# Side-chain replacements in a minibinder

The target is a Rho termination factor N-terminal domain-containing protein.

Target sequence: MPVQAKHAINTGDYVYNPGDIISDLTVEEEQRLIRLGAAVVVGDDDKNNADDSLATALGVMTNADIEGYGKSIGLDFASKATKADMISDILASDADVNLELLSDEALRVMAIAEQLDVPENATREELIDILGE

Starting binder sequence: GPKLEGPKDPKRALVILNQSKEGLDIFIYQLNDNGRIVNRILNVFPKIKFDSPKELTKLMESYIDKDKYDYIPKEEEYDDGFKVIFKIRKKQ

Here is the predicted structure of the unmutated complex.
């Protein structure tokens, strides 16, 4: 299933530019790019893009912070849940995004993924305001 | 090490190197002087597996021209992987 790059993507053998259609990877490789927030399925609407930015933000956080995020929205994780397991469960929930539980780095990365204007020296409070509801 | 795609002559960059069972993913965010994002690059190496964050730190340091850049690494470990975060800034 073809995907469209949202970022420049280096796979080791080739570099895709934002907007490029990627059709020469396996399904597993395509799905991984989607989970990392770097690509979207061709033809998907903007709502799938919102999940990409949260997934990208959670991806840069520690497992402990991701666990704290999920628990705050009512999720209960197995003691050996992986990072990918926890992110998948968070994305599958009906909960609203909780910006207060994202790290400073995750907030910045989320704003980048949403293509917002992010000042170089934005404070955490400014990042939360920029990402607003 | 692998050939890394990165920004040309950045003023500032945030680099997140994430090692998991699925491989090594390196997120690079290039910032200009005003803090705007001018480039986003993901390097995906699904067959590469490092054993420790110290090895990732050394790998990333090998890509950085230390005459031109200051950097601050931060190493984090977790049960199924680890990551290293680099805040990189061009020397004055």
């Amino acid at each position: 299933m073809p995907v469209q790059a949202k970022h420049a993507i280096n796979t080791g053998d080739y570099v895709y530019n934002p907007g490029d259609i990627i059709s020469d990877l396996t399904v597993e490789e395509e799905q991984r790019l989607i989970r990392l927030g770097a690509a979207v399925v061709v033809g998907d609407d903007d709502k799938n893009n919102a999940d990409d930015s949260l997934a990208t933000a959670l991806g840069v956080m520690t497992n402990a912070d991701i666990e704290g995020y999920g628990k705050s929205i009512g999720l209960d994780f197995a003691s050996k849940a992986t990072k990918a397991d926890m992110i998948s469960d968070i994305l599958a929930s009906d909960a609203d995004v909780n910006l207060e539980l994202l790290s400073d780095e995750a907030l910045r990365v989320m704003a980048i993924a949403e293509q917002l204007d992010v000042p170089e020296n934005a404070t955490r409070e400014e990042l939360i305001d920029i990402l607003g509801e | 090490g692998p050939k890394l795609e990165g920004p040309k002559d950045p003023k500032r960059a945030l680099v997140i190197l994430n090692q998991s069972k699925e491989g090594l993913d390196i997120f690079i965010y290039q910032l200009n002087d005003n803090g705007r994002i001018v480039n986003r690059i993901l390097n995906v190496f699904p067959k590469i597996k490092f054993d420790s964050p110290k090895e990732l730190t050394k790998l990333m340091e090998s890509y950085i021209d230390k005459d031109k850049y200051d950097y601050i690494p931060k190493e984090e470990e977790y049960d199924d992987g680890f990551k290293v975060i680099f805040k990189i800034r061009k020397k004055q």

All structures here are computer models, and every effect on binding is predicted from them rather than measured.

1. True or false: changing binder Leu42 to Ile makes very little difference to predicted binding. False; binding is predicted to deteriorate. The replacement, in the binder's third strand, moves a side-chain branch closer to the backbone. Neither version can be placed reliably on the target, so contacts cannot explain the decline. The starting sequence remains the working design, the best so far and the basis for the next mutant.

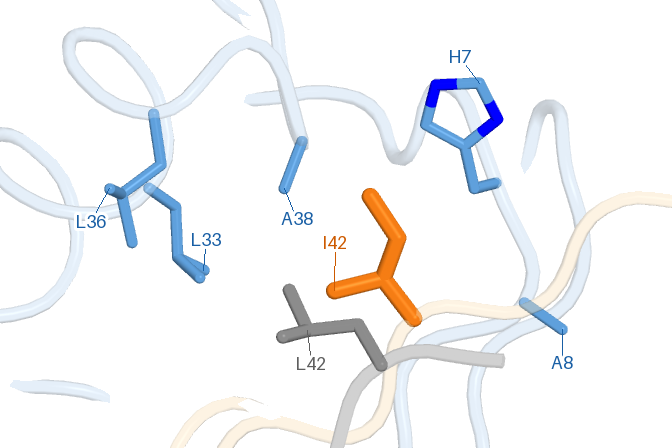
Binder Leu42 to Ile, with the old side chain in gray, the new one in orange, and target His7, Ala8, Leu33, Leu36 and Ala38 in blue. These views use one predicted model apiece and draw its polar contacts as dashes; the text counts only contacts that most of the models share.

2. Would changing binder Asn32 to Asp hurt its grip on the target? No, predicted binding holds about steady. This loop position trades a neutral amide for a negative charge of similar size. How the binder sits is still uncertain, leaving no contacts to interpret, and the working design keeps Asn32.

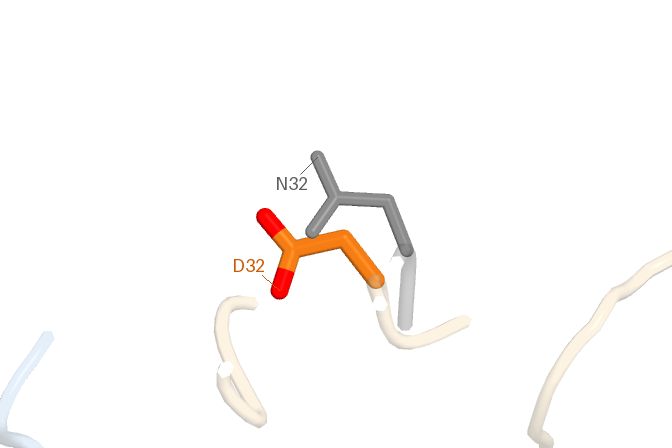
Binder Asn32 to Asp, with the old binder laid onto the new pose and no target residue near enough to draw.

3. Are the binder replacements Arg12 to Tyr and Ile85 to Arg expected to increase affinity? No; little change is expected. The first strand loses a positive charge, while the fifth gains one in place of a hydrophobic side chain. With no dependable model of either complex, we cannot tell whether both replacements are neutral or their effects cancel. Neither is kept.

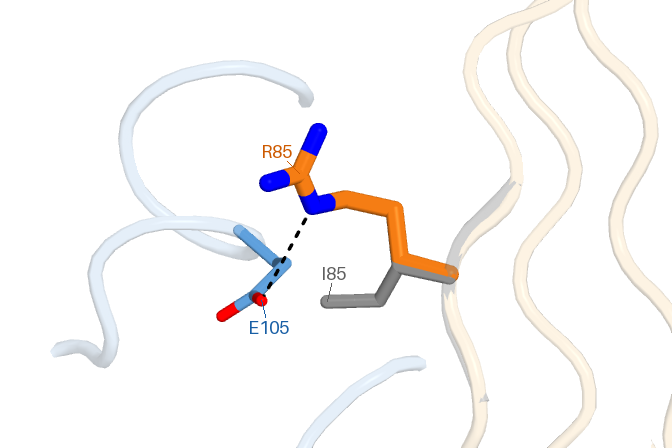
Binder Ile85 to Arg near target Glu105, with the old binder laid onto the new pose.

4. Would swapping the working design for its Leu42 to Gly mutant improve our binder? No, the prediction is a sideways move. Glycine removes the side chain altogether, yet fares better than isoleucine at this strand position. The binding geometry remains unresolved and offers no reason for the difference. Leu42 stays.

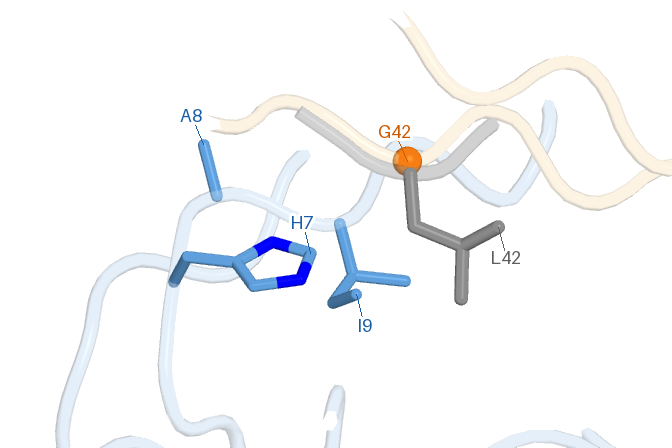
Binder Leu42 to Gly near target His7, Ala8 and Ile9, with the old binder laid onto the new pose.

5. True or false: changing binder Ile37 to Gln and Val44 to Thr leaves predicted binding much as it is. False; binding is predicted to improve, and the binder now takes a well-defined position. Its loop residue Gln37 rests against target Ile112. In the third strand, Thr44 forms a backbone-to-backbone hydrogen bond with target Asn10, touches target Thr11 and hydrogen-bonds to target Arg32. Threonine keeps valine's strand-friendly shape and adds a hydroxyl, which plausibly suits this polar patch, although neither replacement is tested alone. Both enter the working design.

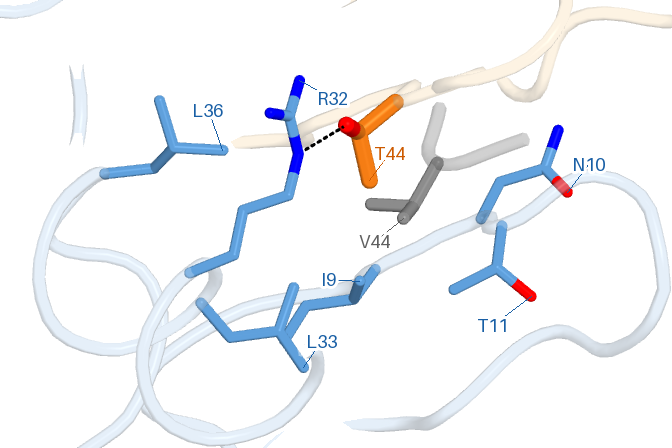
Binder Val44 to Thr among target Ile9, Asn10, Thr11, Arg32, Leu33 and Leu36.

6. Would Arg40 to Lys together with Glu76 to Asp loosen the binder's hold? No, binding is expected to stay about level. In the third strand, Lys40 still lies against target His7 but lacks arginine's hydrogen bond to it and salt bridge with target Asp52. Binder Glu22 and Tyr29 also lose contacts. On the other hand, Arg40 no longer sits near the like charge of target Lys6, nor Glu76 near target Glu105; the shorter Asp76, in the fourth strand, just grazes target Thr62. Reduced repulsion may offset the losses. The working design is unchanged.

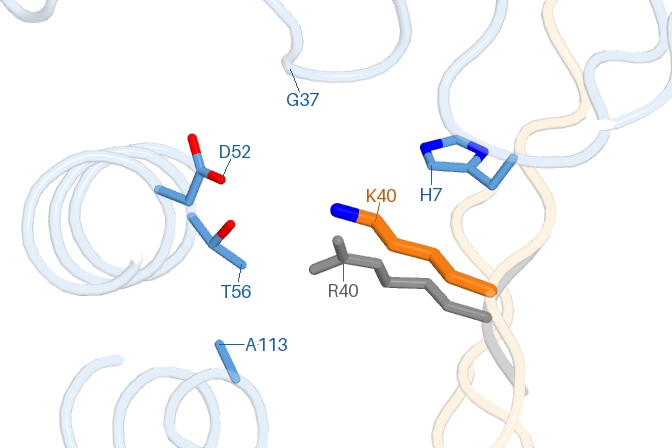
Binder Arg40 to Lys with target His7, Gly37, Asp52, Thr56 and Ala113.

7. Should we expect higher affinity from changing binder Glu5 to Pro and Glu76 to Asp? No; a large decrease is expected. In the working design, loop residue Glu5 lies against target Asn10 and Val15, whereas the mutant has no reliable placement at all. Proline restricts the backbone and may distort that loop. Because Asp76 is tolerated in mutant 6, suspicion falls on the proline, though this pairing does not isolate it. Both replacements are dropped.

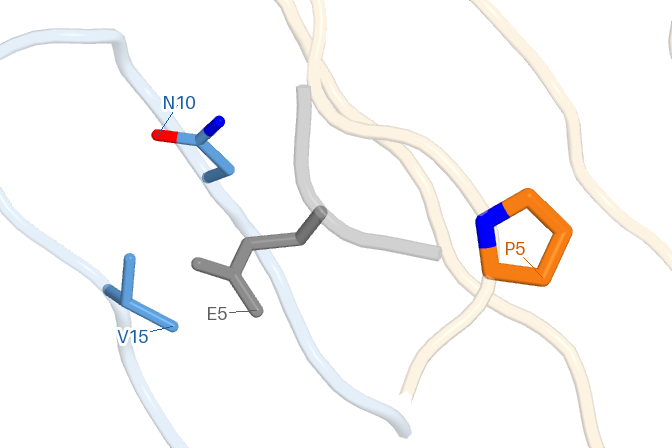
Binder Glu5 to Pro near target Asn10 and Val15, with the mutant laid onto the earlier design's pose.

8. Would a mutant carrying Arg40 to Lys and Lys83 to Gln improve on the working design? Yes, a large improvement is predicted. Binder Lys40 stays against target His7 and now pairs its backbone with that of target Ala8. In the fifth strand, binder Lys83 gives up a salt bridge with target Glu105 and a hydrogen bond to the backbone of target Val60; Gln83 instead bonds to the backbone of target Gly59 and leans on Val60. Elsewhere, binder Glu22 leaves target Thr82 and Lys83 for a salt bridge with target Arg35, binder Phe27 meets target Leu36, and binder Asn34 meets target Asp117, while binder Ile16 leaves target Val60. These scattered changes suggest that the whole binder settles differently. Lys40 brings no gain in mutant 6, hinting that Gln83 or the combination matters. Both are carried forward.

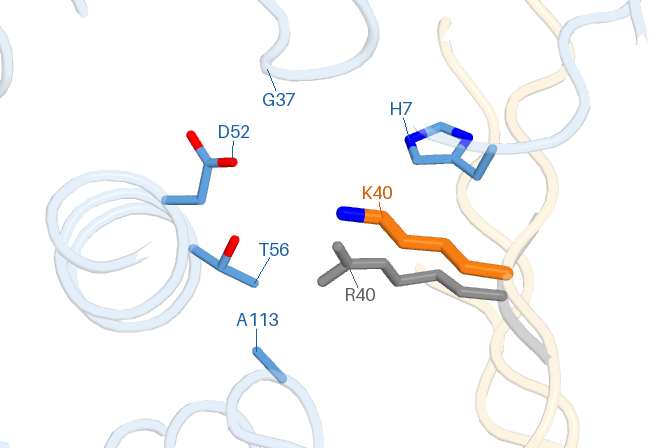
Binder Arg40 to Lys, shown with target His7, Gly37, Asp52, Thr56 and Ala113.

9. True or false: the binder replacements Asp25 to Ala and Ile41 to Met hardly alter predicted binding. False; it deteriorates sharply. In the second strand, Ala25 still touches target Leu36 but cannot make aspartate's salt bridge with target Arg32. In the third, Met41 contacts target Ala8 just as isoleucine does. Binder Phe45 also leaves target Thr11, while binder Arg89 reaches target Glu120. The missing salt bridge is a likely cause, but methionine may contribute. Neither replacement is kept.

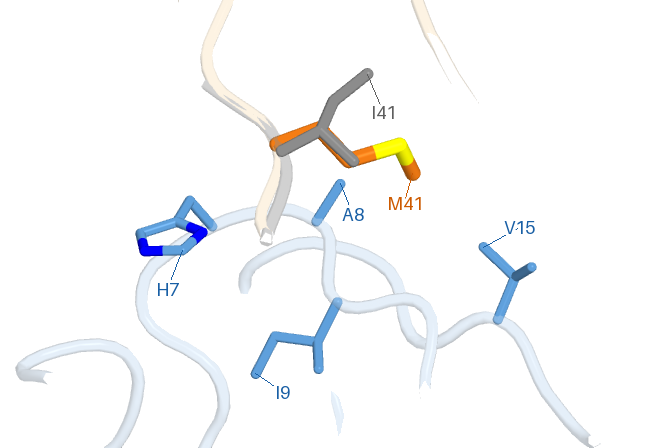
Binder Ile41 to Met beside target His7, Ala8, Ile9 and Val15.

10. Would Phe27 to Ile with Arg36 to Lys hurt the binder's grip? Yes, weaker binding is predicted. Phe27 reaches from the second strand to target Leu36, whereas the smaller Ile27 finds no lasting partner. In the binder's loop, Lys36 still lies along target Gln115, Leu116 and Asp117, but loses arginine's hydrogen bond to the Gln115 backbone and its salt bridge with Asp117. Charge alone seems a poor substitute for arginine's broad hydrogen-bonding tip, though either replacement could explain the decline. A new bond from binder Gln37 to the backbone of target Ala113 apparently cannot compensate, and the working design stands.

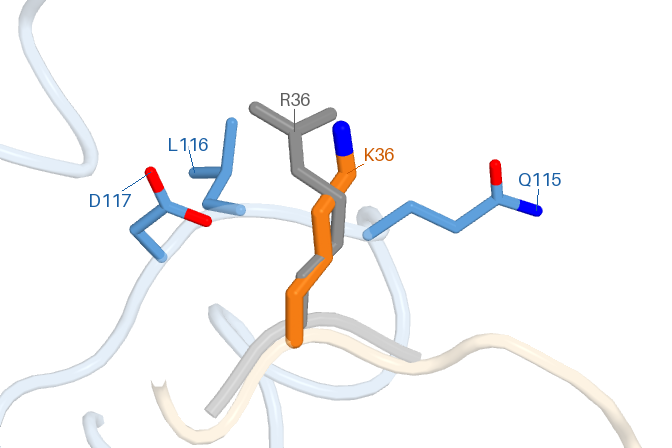
Binder Arg36 to Lys beside target Gln115, Leu116 and Asp117.

11. Is affinity expected to rise on changing binder Asp80 to Asn and Gln83 to Met? No; a steep fall is expected. Binder loop residue Asp80 touches target Thr82 and hydrogen-bonds to the backbone of target Lys83, while Asn80 only brushes target Asn63. Met83 keeps contact with target Val60 but lacks glutamine's amide and loses the bond to target Gly59. The bond from binder Gln37 to target Ile112 and the salt bridge from binder Lys74 to target Glu105 also disappear. Polar links to the target's backbone seem important here, and the mutant is set aside.

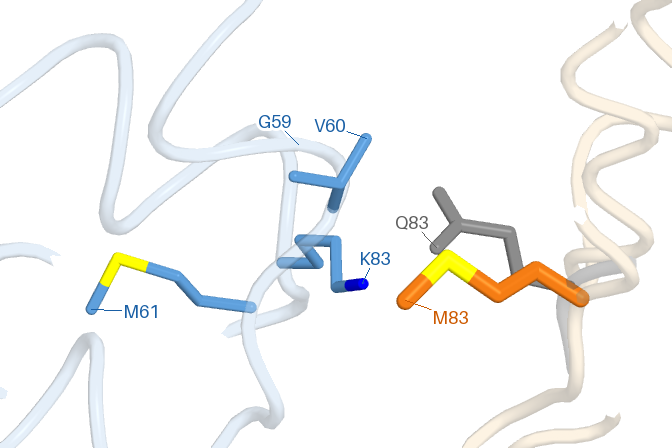
Binder Gln83 to Met with target Gly59, Val60, Met61 and Lys83.

12. Would trading the working design for a mutant with Arg12 to Lys and Asp80 to Asn be a step forward? No, a major setback is predicted. Binder Arg12 only skims target Val118 and Glu120, and neither Lys12 nor Asn80 holds a consistent contact. Binder Tyr29, Asn34 and Arg36 lose interactions too. Both mutants containing Asn80 fare badly, suggesting that aspartate's negative charge suits the backbone near target Lys83, where a helix begins, though Asn80 is never tried alone. Nothing is carried forward.

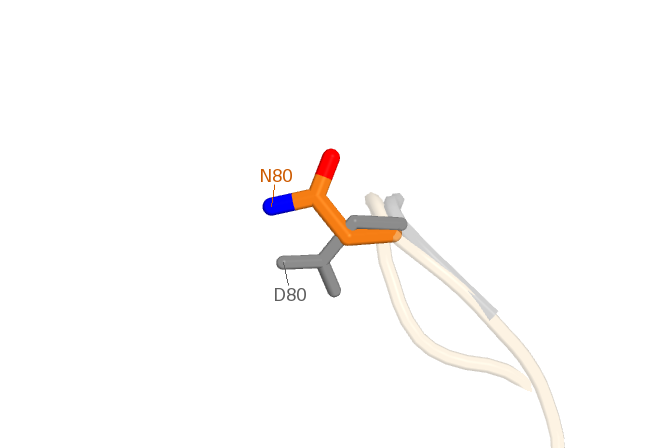
Binder Asp80 to Asn, with the old binder laid onto the new pose and no target residue within drawing range.

13. True or false: changing binder Tyr29 to His has little effect on modelled binding. False; it becomes far weaker in the model. Tyr29, in the second strand, presses against target Ile112, while His29 makes only glancing contact with target Thr56. The smaller, more polar ring probably covers the hydrophobic helix surface less well. Binder Asn34 and Arg36 also lose contacts along target Leu116 to Val118, apparently outweighing gains at binder Ile16 and Asn18. Tyr29 stays.

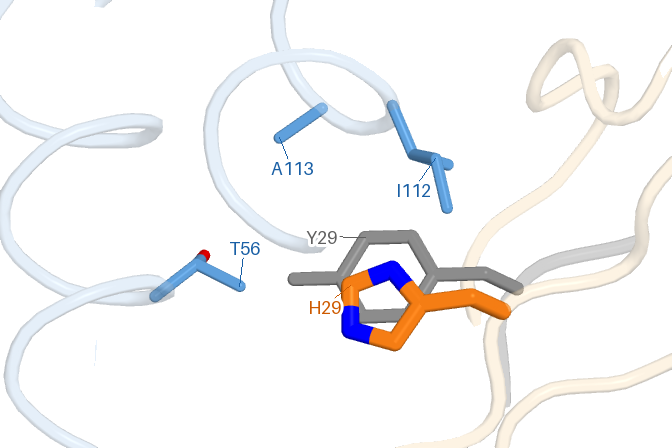
Binder Tyr29 to His with target Thr56, Ile112 and Ala113.

14. Would Gly35 to Pro plus Arg36 to Gln weaken the binder's hold? Yes, much weaker binding is predicted, and the complex can no longer be modelled with confidence. Binder Gly35 has only faint contact with target Ile112, Leu116 and Val118, but may allow a loop shape that proline forbids. Glutamine, meanwhile, cannot reproduce the salt bridge from binder Arg36 to target Asp117. The two effects cannot be separated, and both replacements are discarded.

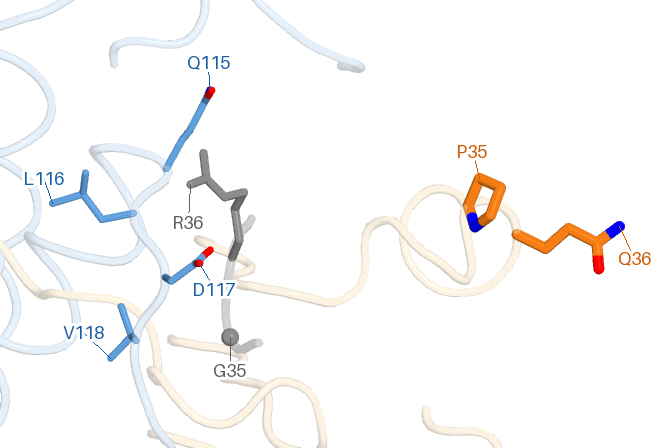
Binder Gly35 to Pro and Arg36 to Gln near target Gln115 through Val118, with the mutant laid onto the earlier design's pose.

15. Is changing binder Lys87 to Trp expected to increase affinity? Yes, an increase is expected. Lys87, in the fifth strand, puts a positive charge close to target Arg108. Tryptophan removes that charge, lays its ring against target Arg108, Val109 and Ile112, and hydrogen-bonds to target Glu105. Binder Leu14 and Ile16 also gain contact with target Ile112 and Val60, respectively, although binder Asn43 loses its packing against target Asn10. Less repulsion and better coverage of the helix probably both help. Trp87 joins the working design.

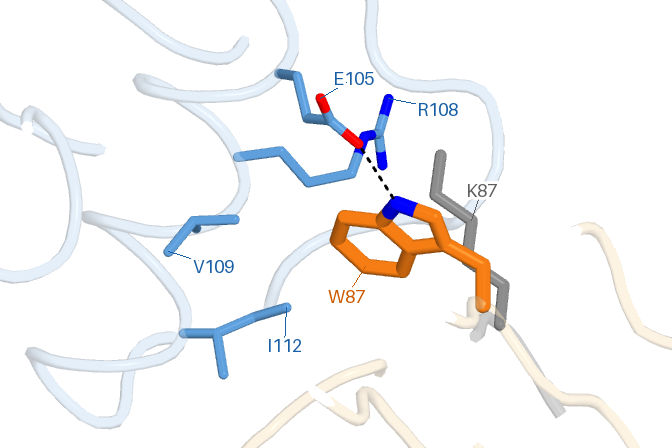
Binder Lys87 to Trp beside target Glu105, Arg108, Val109 and Ile112.

16. Would adopting Arg12 to His and Leu14 to Tyr give us a better binder? No, the prediction is a large setback. Both lie in the first strand. Binder Arg12 now forms a salt bridge with target Glu120, which the shorter, mostly neutral histidine loses. Binder Leu14 fits against target Val109 and Ile112, whereas the bulkier Tyr14 meets target Arg108 and Ile112. Binder Asn18, Phe27 and Tyr29 gain contacts while Asp25, Arg36 and Gln37 lose some, suggesting a shifted, poorer fit. Either replacement could be responsible, and neither is kept.

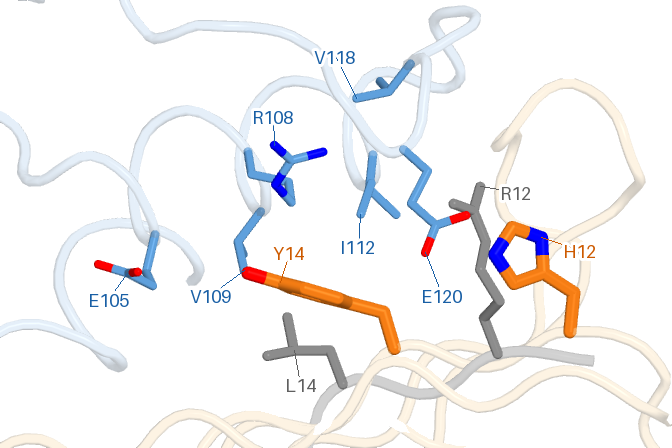
Binder Arg12 to His and Leu14 to Tyr with target Glu105, Arg108, Val109, Ile112, Val118 and Glu120.

The best design overall is mutant 15, which combines Ile37 to Gln, Arg40 to Lys, Val44 to Thr, Lys83 to Gln and Lys87 to Trp. Its interface is modelled with confidence, and it is predicted to bind far better than the starting design.

Final binder sequence: GPKLEGPKDPKRALVILNQSKEGLDIFIYQLNDNGRQVNKILNTFPKIKFDSPKELTKLMESYIDKDKYDYIPKEEEYDDGFQVIFWIRKKQ

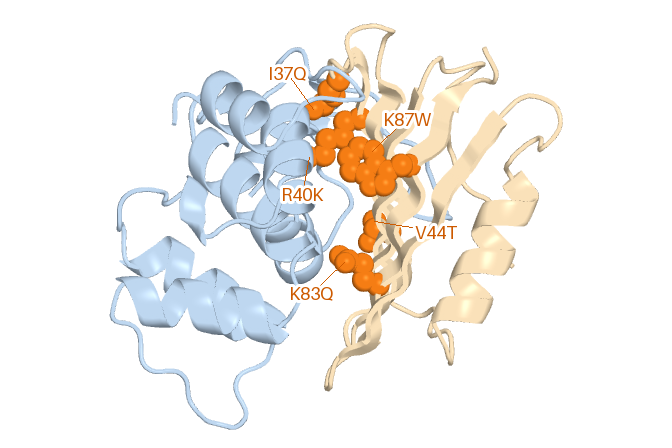
The whole final complex, with the target in pale blue, the binder in pale orange and the side chains that differ from the start as orange spheres.

Against this target, the predictions favor a binder whose third strand pairs with the backbone of target Ala8 and Asn10, here through Lys40, Leu42 and Thr44. Beside that pairing, target Arg32 is met by a hydroxyl at binder position 44 and an acid at position 25. They also favor hydrophobic cover for the target's helices: binder Leu14, Tyr29 and Trp87 around target Ile112, and binder Phe27 on target Leu36. Single replacements give the most direct support for large aromatic rings at positions 29 and 87.

Around this core, the favored binder offers polar groups to the target's backbone through Arg36, Gln37, Asp80 and Gln83, and pairs Arg36 and Arg12 with target Asp117 and Glu120. The predictions argue against lysine beside target Arg108 and histidine at binder position 29. More tentatively, since the evidence comes from paired replacements, they discourage neutralizing binder Asp25 or Asp80, replacing Arg36, enlarging Leu14, or putting proline at loop positions 5 and 35.